Cytidine deaminase, here from Mycoplasmopsis, is an enzyme that converts cytidine to uridine.

Target sequence: MNKIKKLQELLPKAYCPWSKFQVAAIAVDDQGREFYGVNCENAAFPSGLCAERSAFFGSVAYGGKVGHFKELYVMASVDKPTSPCAGCRQVITEFMPDDAIVTLYGQKGDQKVVFTVKELVPMPIRAEQIK

The binder was an antibody Fv, with residues numbered sequentially along each chain.

Starting heavy and light chains: VH: DVQLQESGPSLVKPSQTLSLTCSVTGDSVTGYYWSWIRKFPGNRLEYMGYVDSDGDTDYNPSLKSRISITRDTSKNQYYLDLNSVTTEDTATYYCANISRGYWGQGTLVTVSA VL: DIVLTQSPATLSVTPGNSVSLSCRASQSIYEFLHWYQQKSHESPRLLIKFADVPASGIPSRFSGSGSGTDFTLSINSVETEDFGMYFCQQSLNLPTTFGGGTKLEIK

Folding the sequences together gives this model.
């Protein structure tokens, strides 16, 4: 309820004029403090920043402690839960311990997937492990 | 390191409220998802609901009018109340953090006169 | 609600042989299907997450496959401790739901 509603309020704040693909994130530290992020695109796409990184990187200036985040919530503007990209997964492992959780919501909040951080790192790689 | 343990009565009379406690050690009930699941005598498993990190709940629609899941952060416990029970509510009840793979041992609750 | 249909309901096997257990979802759940083992008087034990990822400490004779609607749990060279109930569970749609189970028993 509270996380889903907050993510839905954050989604339209994303700056995504090229893709129209909105993403919002809430990073929660071990003291329960919440740090918000939305994706921000750039005309030079590699200069854009995903919602997860926006939440984590911004948190440091406001007292967020790297390695001390226990929960991450992510919602994209599609009905299916969307997993973080490879670059965001590396950042997730820096800010969150292996047993912390990542919850991915579809935009309506009726579909949800929960991963531990340890599980999230190997998900797409299991296909690559076969290569 | 995370452990969950169910406690409560093993016998409840029809029309009464079934009340169970889950005691959690090794982690705080103020984070994650803390669920109740039950297994009926025919080996059918049913998700009942959870309480989340904000203290908000999600209930199986089949139970929504009868179920309440609450928590006490000072005791690091969360609770199940199931109202107006019938003999069809006889089951083994588990508390669990499903996504992280932690389950209690289960407690059999029999509903009979 | 997403219905998970497990088959067969009972599977009799001689230890040392290999078996496959089926779980079918009423609509696509992508890879968000998990497998549990439950022996008499025990809690469910997570075997496989996300269709094909073994849980920590699970013997290599257990493996999972499938996506979408059709999923399989395979047990290579069944051992005597493997007998019991096996359940699949979907975690995509609320409420989360379980299959009816497959009983694996000695032949």
């Amino acid at each position: 309820m509270n996380k889903i509603k907050k993510l839905q309020e954050l989604l339209p704040k994303a700056y995504c004029p090229w893709s129209k693909f909105q993403v919002a994130a809430i990073a929660v530290d071990d003291q329960g403090r919440e740090f918000y992020g939305v994706n921000c695109e750039n005309a030079a796409f590699p200069s854009g920043l995903c919602a997860e990184r926006s939440a984590f990187f911004g948190s440091v200036a406001y007292g967020g402690k790297v390695g001390h985040f226990k929960e991450l919530y992510v919602m994209a503007s599609v009905d299916k839960p969307t997993s973080p990209c490879a670059g965001c997964r590396q950042v997730i492992t820096e800010f969150m311990p292996d047993d912390a959780i990542v919850t991915l919501y579809g935009q309506k909040g009726d579909q949800k997937v929960v991963f531990t951080v340890k599980e999230l790192v190997p998900m797409p790689i299991r296909a690559e492990q076969i290569k | 390191d995370v452990q969950l343990q169910e406690s409560g009565p093993s016998l409840v009379k029809p029309s009464q409220t079934l009340s169970l406690t889950c005691s959690v050690t090794g982690d705080s009930v103020t984070g994650y998802y803390w669920s109740w699941i039950r297994k009926f005598p025919g080996n059918r498993l049913e998700y009942m609901g959870y309480v989340d990190s904000d203290g908000d709940t999600d209930y199986n629609p089949s139970l929504k009018s009868r179920i309440s899941i609450t928590r006490d952060t000072s005791k690091n416990q969360y609770y199940l109340d199931l109202n107006s029970v019938t003999t069809e509510d006889t089951a083994t009840y588990y508390c669990a953090n499903i996504s992280r793979g932690y389950w209690g041992q289960g407690t059999l609750v029999t509903v009979s006169a | 609600d997403i219905v998970l249909t497990q088959s067969p309901a009972t599977l009799s096997v001689t230890p040392g042989n290999s078996v496959s257990l089926s779980c079918r979802a009423s609509q696509s759940i992508y890879e968000f299907l998990h497998w549990y083992q439950q022996k008499s008087h025990e809690s469910p034990r997570l075997l496989i997450k996300f269709a094909d990822v073994p849980a920590s400490g699970i013997p290599s004779r257990f493996s999972g496959s499938g996506s979408g609607t059709d999923f399989t749990l395979s047990i290579n060279s069944v051992e005597t401790e493997d007998f019991g109930m096996y359940f699949c569970q979907q975690s995509l749609n609320l409420p989360t739901t379980f299959g009816g189970g497959t009983k694996l028993e000695i032949k």

The site on the target combined strands, loops and parts of helices. The strands presented the nonpolar side chains of I101, V113, V114 and F115 alongside the charged E71 and K112. Loops contributed K80, P81, D99, D110 and Q111, and helices supplied K3 and E119. Initially the heavy chain covered I101 and V114 and reached K3 and E71, while the light chain lay against K80, P81, V113, F115 and E119.

All structures and binding outcomes were computed with a model, and none was measured. Each design was compared with its parent, the best design up to that point.

## Design 1: Light D52S

Light D52S, in CDR-L2, improved the modelled interface. Neither aspartate nor serine held a steady contact with the target, so direct interactions did not explain the gain. Removing a negative charge may have altered the local electrostatics or the loop's conformation. The serine was carried forward.

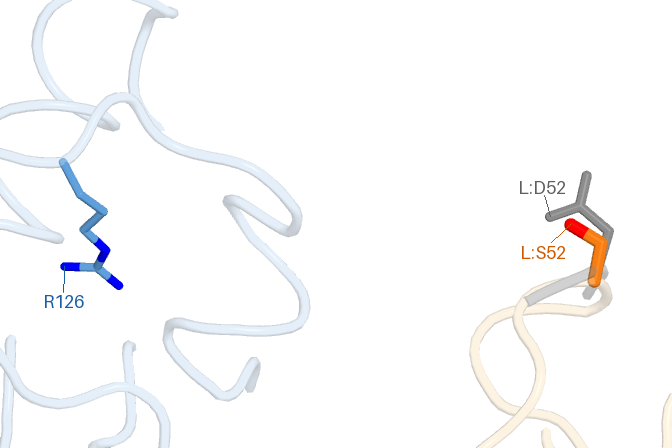
Light D52S is shown with target R126, with the old side chain in gray, the new one in orange and the target in blue. These views use one predicted model apiece and draw its polar contacts as dashes; the discussion ignores those that don't recur across predictions.

## Design 2: Heavy Y32F/Y33E/S99V and light L94I

Combining heavy Y32F/Y33E/S99V with light L94I gave a design predicted to bind far better. In CDR-H1, Y32 had rested against target K70 and I101 and made a backbone hydrogen bond to E71, whereas F32 lay against the nonpolar pair I101 and V114. Its neighbor Y33 had touched that same pair and hydrogen-bonded to T103. E33 instead formed a salt bridge with target K112.

In CDR-H3, valine kept the serine's contact with target V114 but offered a more hydrophobic surface. In CDR-L3, L94 had only grazed target D110, while I94 settled against D110 and K112 and made a backbone-to-backbone hydrogen bond with D110. Elsewhere, heavy S53 lost its hydrogen bond to target Y73, and heavy R100 its salt bridge with target D99.

Better matching of both nonpolar surface and charge was a plausible cause, although no single substitution could be credited. All four entered the parent.

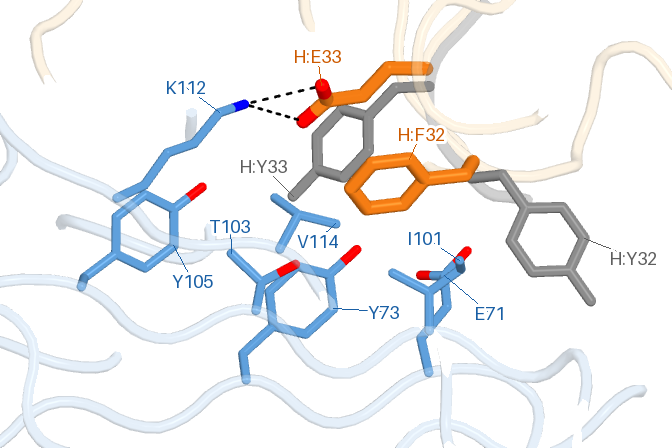
Heavy Y32F/Y33E is shown with target E71, I101, T103, K112 and V114.

## Design 3: Light L92S/I94Y

With light L92S/I94Y, the modelled interface deteriorated sharply. L92 had leaned on target P81 and Q111 and shared a backbone hydrogen bond with K112, but serine scarcely reached Q111 and K112. Y94 only brushed D110, without the isoleucine's packing or backbone bond. Light N93 also lost its hydrogen bond to Q111, although light F32 gained contact with F115.

CDR-L3 thus appeared to have loosened its hold on the target. Backbone hydrogen bonds can depend on the side chains that position a loop. The parent was retained.

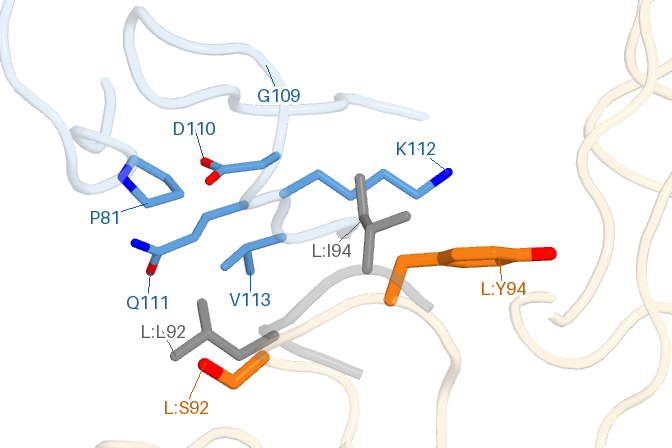
Light L92S/I94Y is shown with target P81, D110, Q111 and K112.

## Design 4: Heavy R100F and light Y30D

Heavy R100F together with light Y30D was inferior by the score. In CDR-H3, R100 had hydrogen-bonded to the backbone of target D99 while lying against I101. Phenylalanine kept the I101 contact and added T116, but its ring could not donate that bond. In CDR-L1, D30 replaced the tyrosine's packing against target K80 with a salt bridge.

Losing the arginine's bond may have outweighed the new charge pair, but this comparison could not separate the two. The design was set aside.

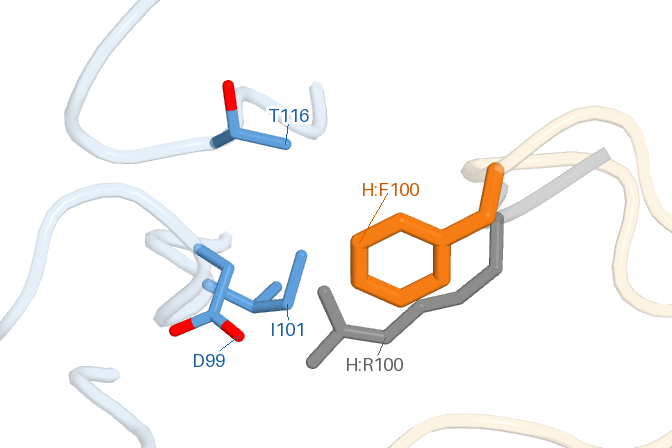
Heavy R100F is shown with target D99, I101 and T116.

## Design 5: Light F50Y

Light F50Y was predicted to be tolerated, with essentially no change in binding. The CDR-L2 phenylalanine had contacted target F115 and E119. Tyrosine stayed against F115 and formed hydrogen bonds to E119 and the backbone of V114. A hydroxyl must give up water to make such bonds, which may explain the lack of a net benefit. The parent kept F50.

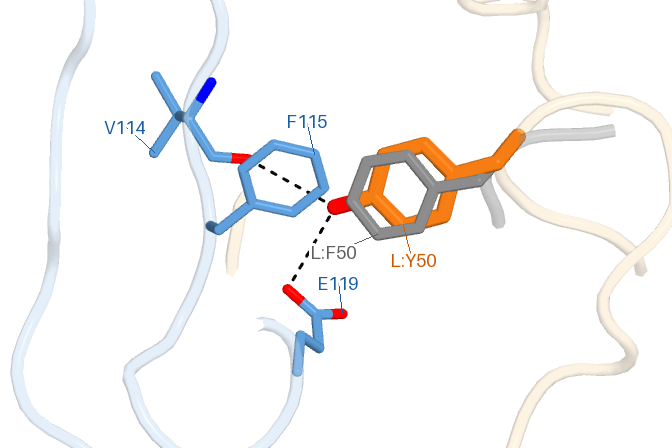
Light F50Y is shown with target V114, F115 and E119.

## Design 6: Heavy F32G/D58Y/V99I and light F32Y

A much weaker binder was expected from heavy F32G/D58Y/V99I combined with light F32Y. Glycine at heavy 32 made a backbone hydrogen bond to target E71, but left no side chain to cover I101 and V114. In CDR-H2, D58 had touched target M1, whereas Y58 found no lasting partner. The conservative changes preserved their contacts, heavy I99 with V114 and light Y32 with V113.

Removal of the heavy-chain ring seemed the likeliest cause, though it was not isolated here. None of these substitutions was kept.

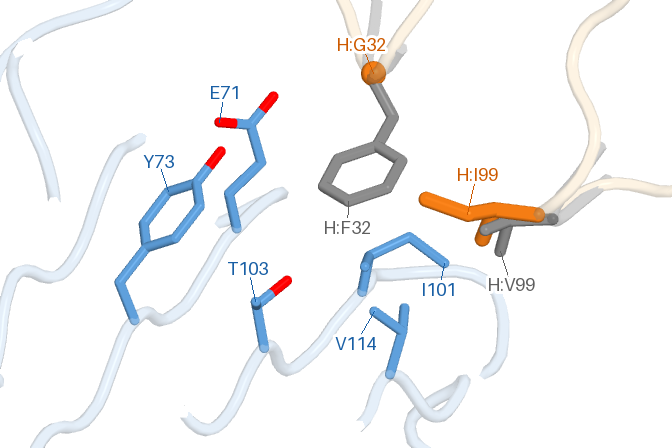
Heavy F32G/V99I is shown with target E71, I101 and V114.

## Design 7: Heavy F32K

On its own, heavy F32K was predicted to be highly damaging. Lysine still touched target I101 but lost V114, and it formed no salt bridge with nearby E71. Light N93 gained some packing against Q111. A flexible, charged side chain was probably a poor replacement for a broad ring on this hydrophobic patch, a reading consistent with the glycine design. F32 remained in the parent.

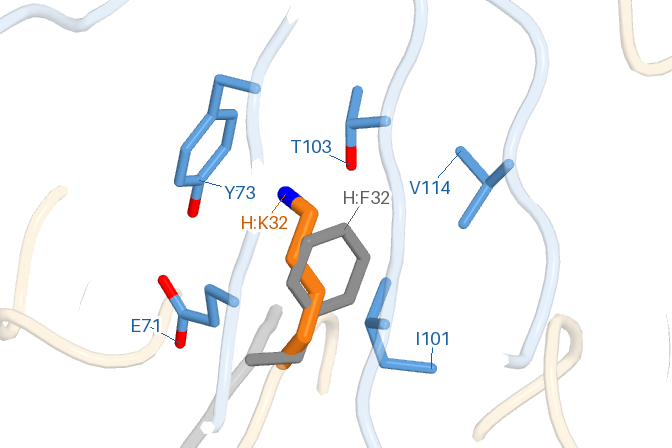
Heavy F32K is shown with target E71, I101 and V114.

## Design 8: Light Y30D/N93M

Light Y30D/N93M was superior by the score. D30 again exchanged packing against target K80 for a salt bridge. In CDR-L3, methionine lay against target Q111, to which asparagine had hydrogen-bonded, and neighboring L92 lost its own Q111 contact.

An exposed hydrogen bond competes with water, so nonpolar contact along the glutamine may have served as well or better. Y30D had now appeared in both a favorable and an unfavorable pair, which cast suspicion on heavy R100F in design 4 without establishing which substitution helped here. Both were carried forward.

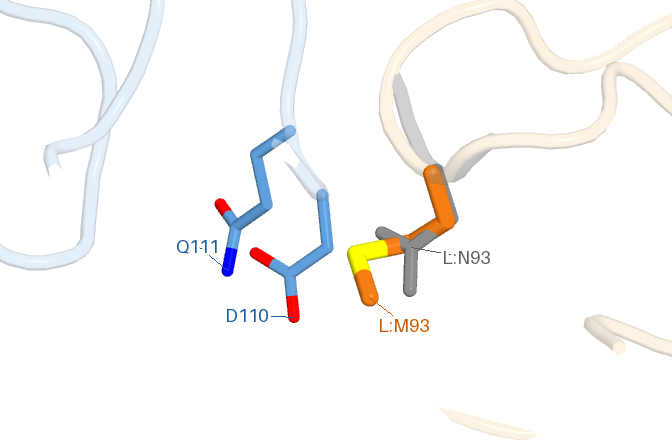
Light N93M is shown with target D110 and Q111.

## Design 9: Heavy E33P

The design carrying heavy E33P was predicted to bind far worse. Proline touched target E71 and I101 but gave up the salt bridge to K112. The effects spread across the heavy chain: Y50 lost its hydrogen bond to K112, F32 shifted from V114 to target D99, and R100 lost its bond to the D99 backbone. Heavy D52 gained a salt bridge with K3 but also approached the like-charged E71.

Both the missing charge and proline's constraint on the backbone probably contributed. The glutamate was retained.

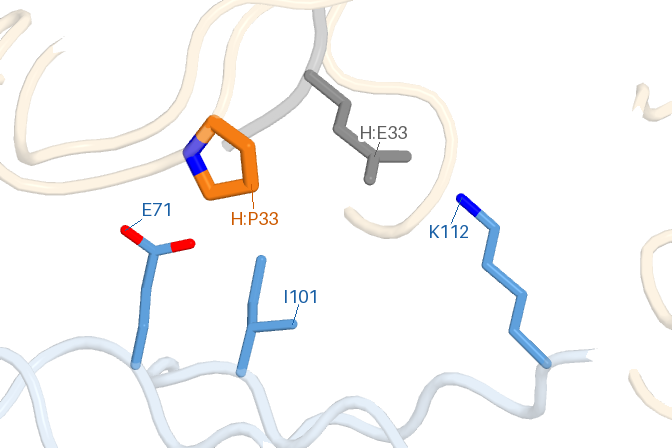
Heavy E33P is shown with target E71, I101 and K112.

## Design 10: Heavy I98L/V99I/R100F and light F32Y

Heavy I98L/V99I/R100F with light F32Y caused a large deterioration of the modelled interface. Heavy position 98 had no consistent target contact with either side chain, and light Y32 stayed against V113. Heavy I99 reached I101 as well as V114, while heavy F32 lost V114. F100 again touched I101 and T116 at the cost of the hydrogen bond to target D99.

The altered CDR-H3 may have displaced heavy F32, but individual effects were unresolved. The parent was unchanged.

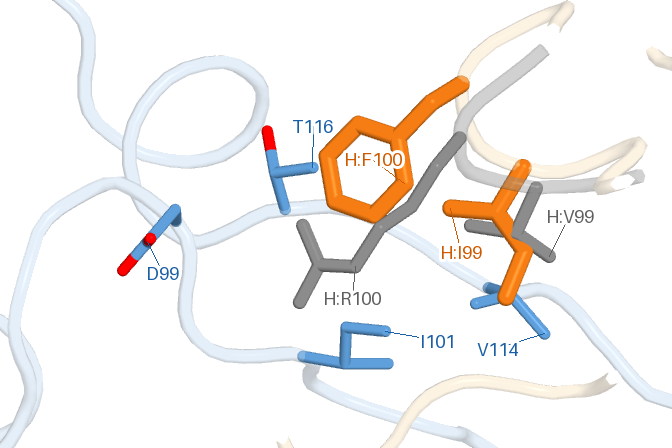
Heavy V99I/R100F is shown with target D99, I101, V114 and T116.

## Design 11: Light L92I

Light L92I was predicted to bind about as well as the parent. Isoleucine preserved the contact with target P81 and the backbone hydrogen bond with K112, and additionally touched V113. The position apparently accepted either branching pattern in a hydrophobic side chain of this size. With no clear gain, leucine stayed.

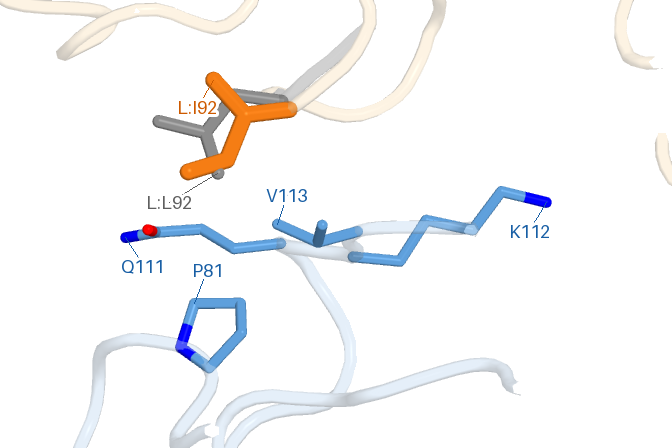
Light L92I is shown with target P81, K112 and V113.

## Design 12: Light L92N

Light L92N was expected to give a weaker binder. Asparagine maintained the backbone bond with target K112 but no longer rested on P81. Since asparagine is close to leucine in size, the result suggested that nonpolar contact with the proline ring mattered in addition to the backbone bond. The substitution was dropped.

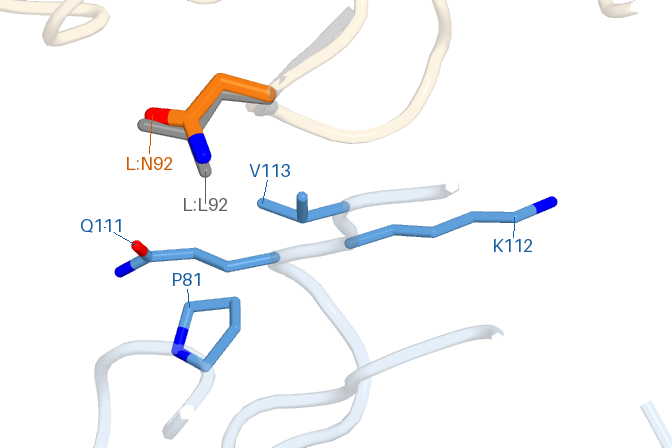
Light L92N is shown with target P81, Q111 and K112.

## Design 13: Heavy G31Q/Y50H

By the score, heavy G31Q/Y50H was greatly inferior. In CDR-H1, G31 had made only marginal contact with target E71, while glutamine reached K70 and hydrogen-bonded to the backbone of target D30. In CDR-H2, the shorter histidine lost the tyrosine's bond to K112 and made no stable replacement contact.

Heavy F32 moved from V114 to K70, heavy V99 gained I101, and heavy R100 traded its backbone bond to target D99 for a salt bridge. Either the lost K112 bond or a repositioned CDR-H1 could have been responsible. Neither substitution was adopted.

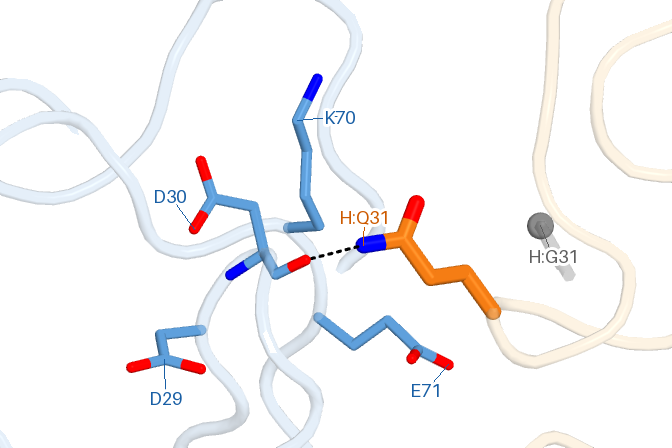
Heavy G31Q is shown with target D30, K70 and E71.

## Design 14: Heavy R100H and light I94N

Pairing heavy R100H with light I94N was predicted to be severely damaging. Histidine only skimmed target D99, I101 and T116, lacking the arginine's hydrogen bond and close packing. N94 likewise retained just a faint contact with D110, losing the backbone bond and the packing against K112.

Light K49 gained packing against E119 and light L92 against Q111, but these evidently did not compensate. Both chains had lost a likely anchor, and their shares of the damage were unknown. The parent was kept.

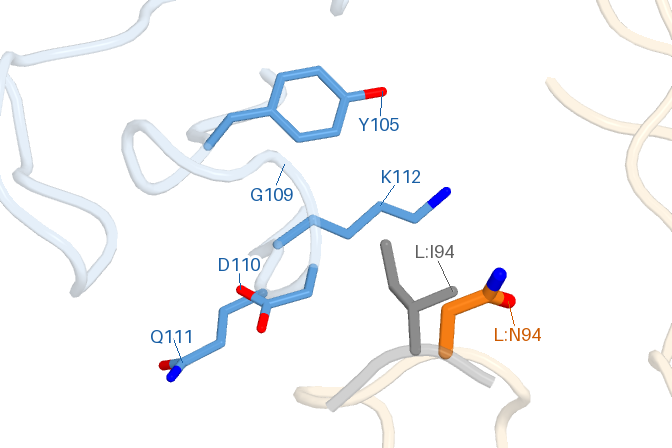
Light I94N is shown with target D110, Q111 and K112.

## Design 15: Heavy V99F and light L92Y

Heavy V99F with light L92Y was predicted to bind worse. F99 extended beyond target V114 to I101, F115 and T116. Y92 kept P81 and the backbone bond with K112, added packing against Q111 and V113, and hydrogen-bonded to Q111. Light F32 also reached F115, while heavy R100 lost I101.

The largely expanded contacts did not account for the decline, although crowding by the two rings was a possibility. The design was not carried forward.

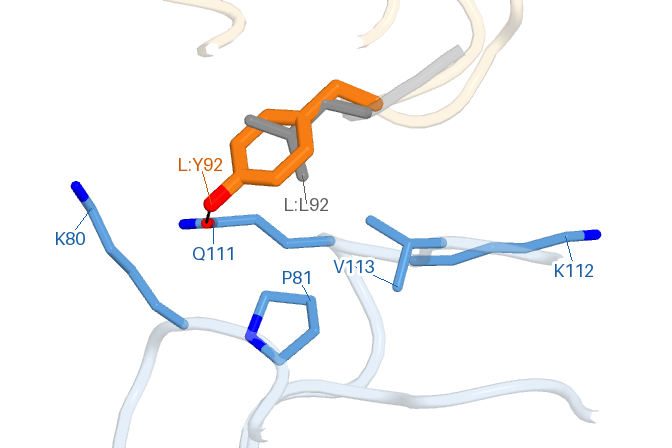
Light L92Y is shown with target P81, Q111, K112 and V113.

## The resulting design and its recognition pattern

Design 8 was the best overall. It carried heavy Y32F/Y33E/S99V and light Y30D/D52S/N93M/L94I. Its interface was modelled with confidence, and it was predicted to bind far better than the starting Fv.

Final heavy and light chains: VH: DVQLQESGPSLVKPSQTLSLTCSVTGDSVTGFEWSWIRKFPGNRLEYMGYVDSDGDTDYNPSLKSRISITRDTSKNQYYLDLNSVTTEDTATYYCANIVRGYWGQGTLVTVSA VL: DIVLTQSPATLSVTPGNSVSLSCRASQSIDEFLHWYQQKSHESPRLLIKFASVPASGIPSRFSGSGSGTDFTLSINSVETEDFGMYFCQQSLMIPTTFGGGTKLEIK

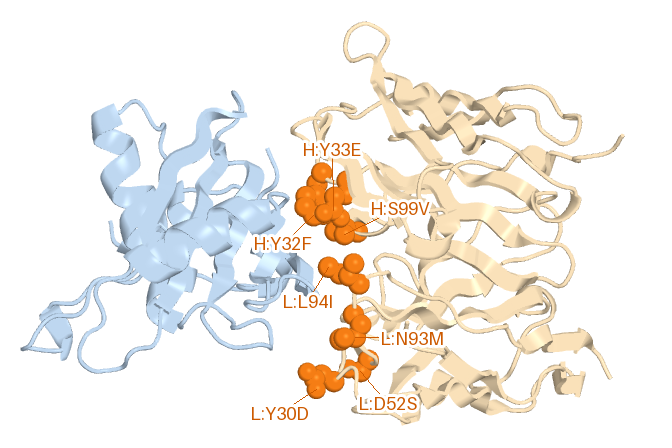
The whole final complex is shown with the target in pale blue, the binder in pale orange and the side chains that differ from the start as orange spheres.

The predictions favored a hydrophobic center, with phenylalanine at heavy 32 covering target Y73, I101 and V114, and a compact valine at heavy 99 against V114. On the light chain, F32 met V113, and position 50 accepted phenylalanine or tyrosine against F115. CDR-L3 was best served by leucine or isoleucine at 92 against P81, with methionine at 93 and isoleucine at 94, an arrangement that included backbone bonds to K112 and D110.

Around this center, the favored design supplied polar partners. Heavy E33 and Y50 engaged target K112, and heavy R100 bonded to the D99 backbone. Heavy D54, light D30 and light K49 paired with target K3, K80 and E119, respectively. Serine was preferred to aspartate at light 52, despite making no steady contact.

Single substitutions argued most directly against lysine at heavy 32, proline at heavy 33 and asparagine at light 92. Combined changes also cautioned against replacing heavy Y50, heavy R100 or light I94, and against enlarging heavy 99. Overall, the predictions favored preserving the nonpolar fit and its surrounding polar anchors over simply adding contacts.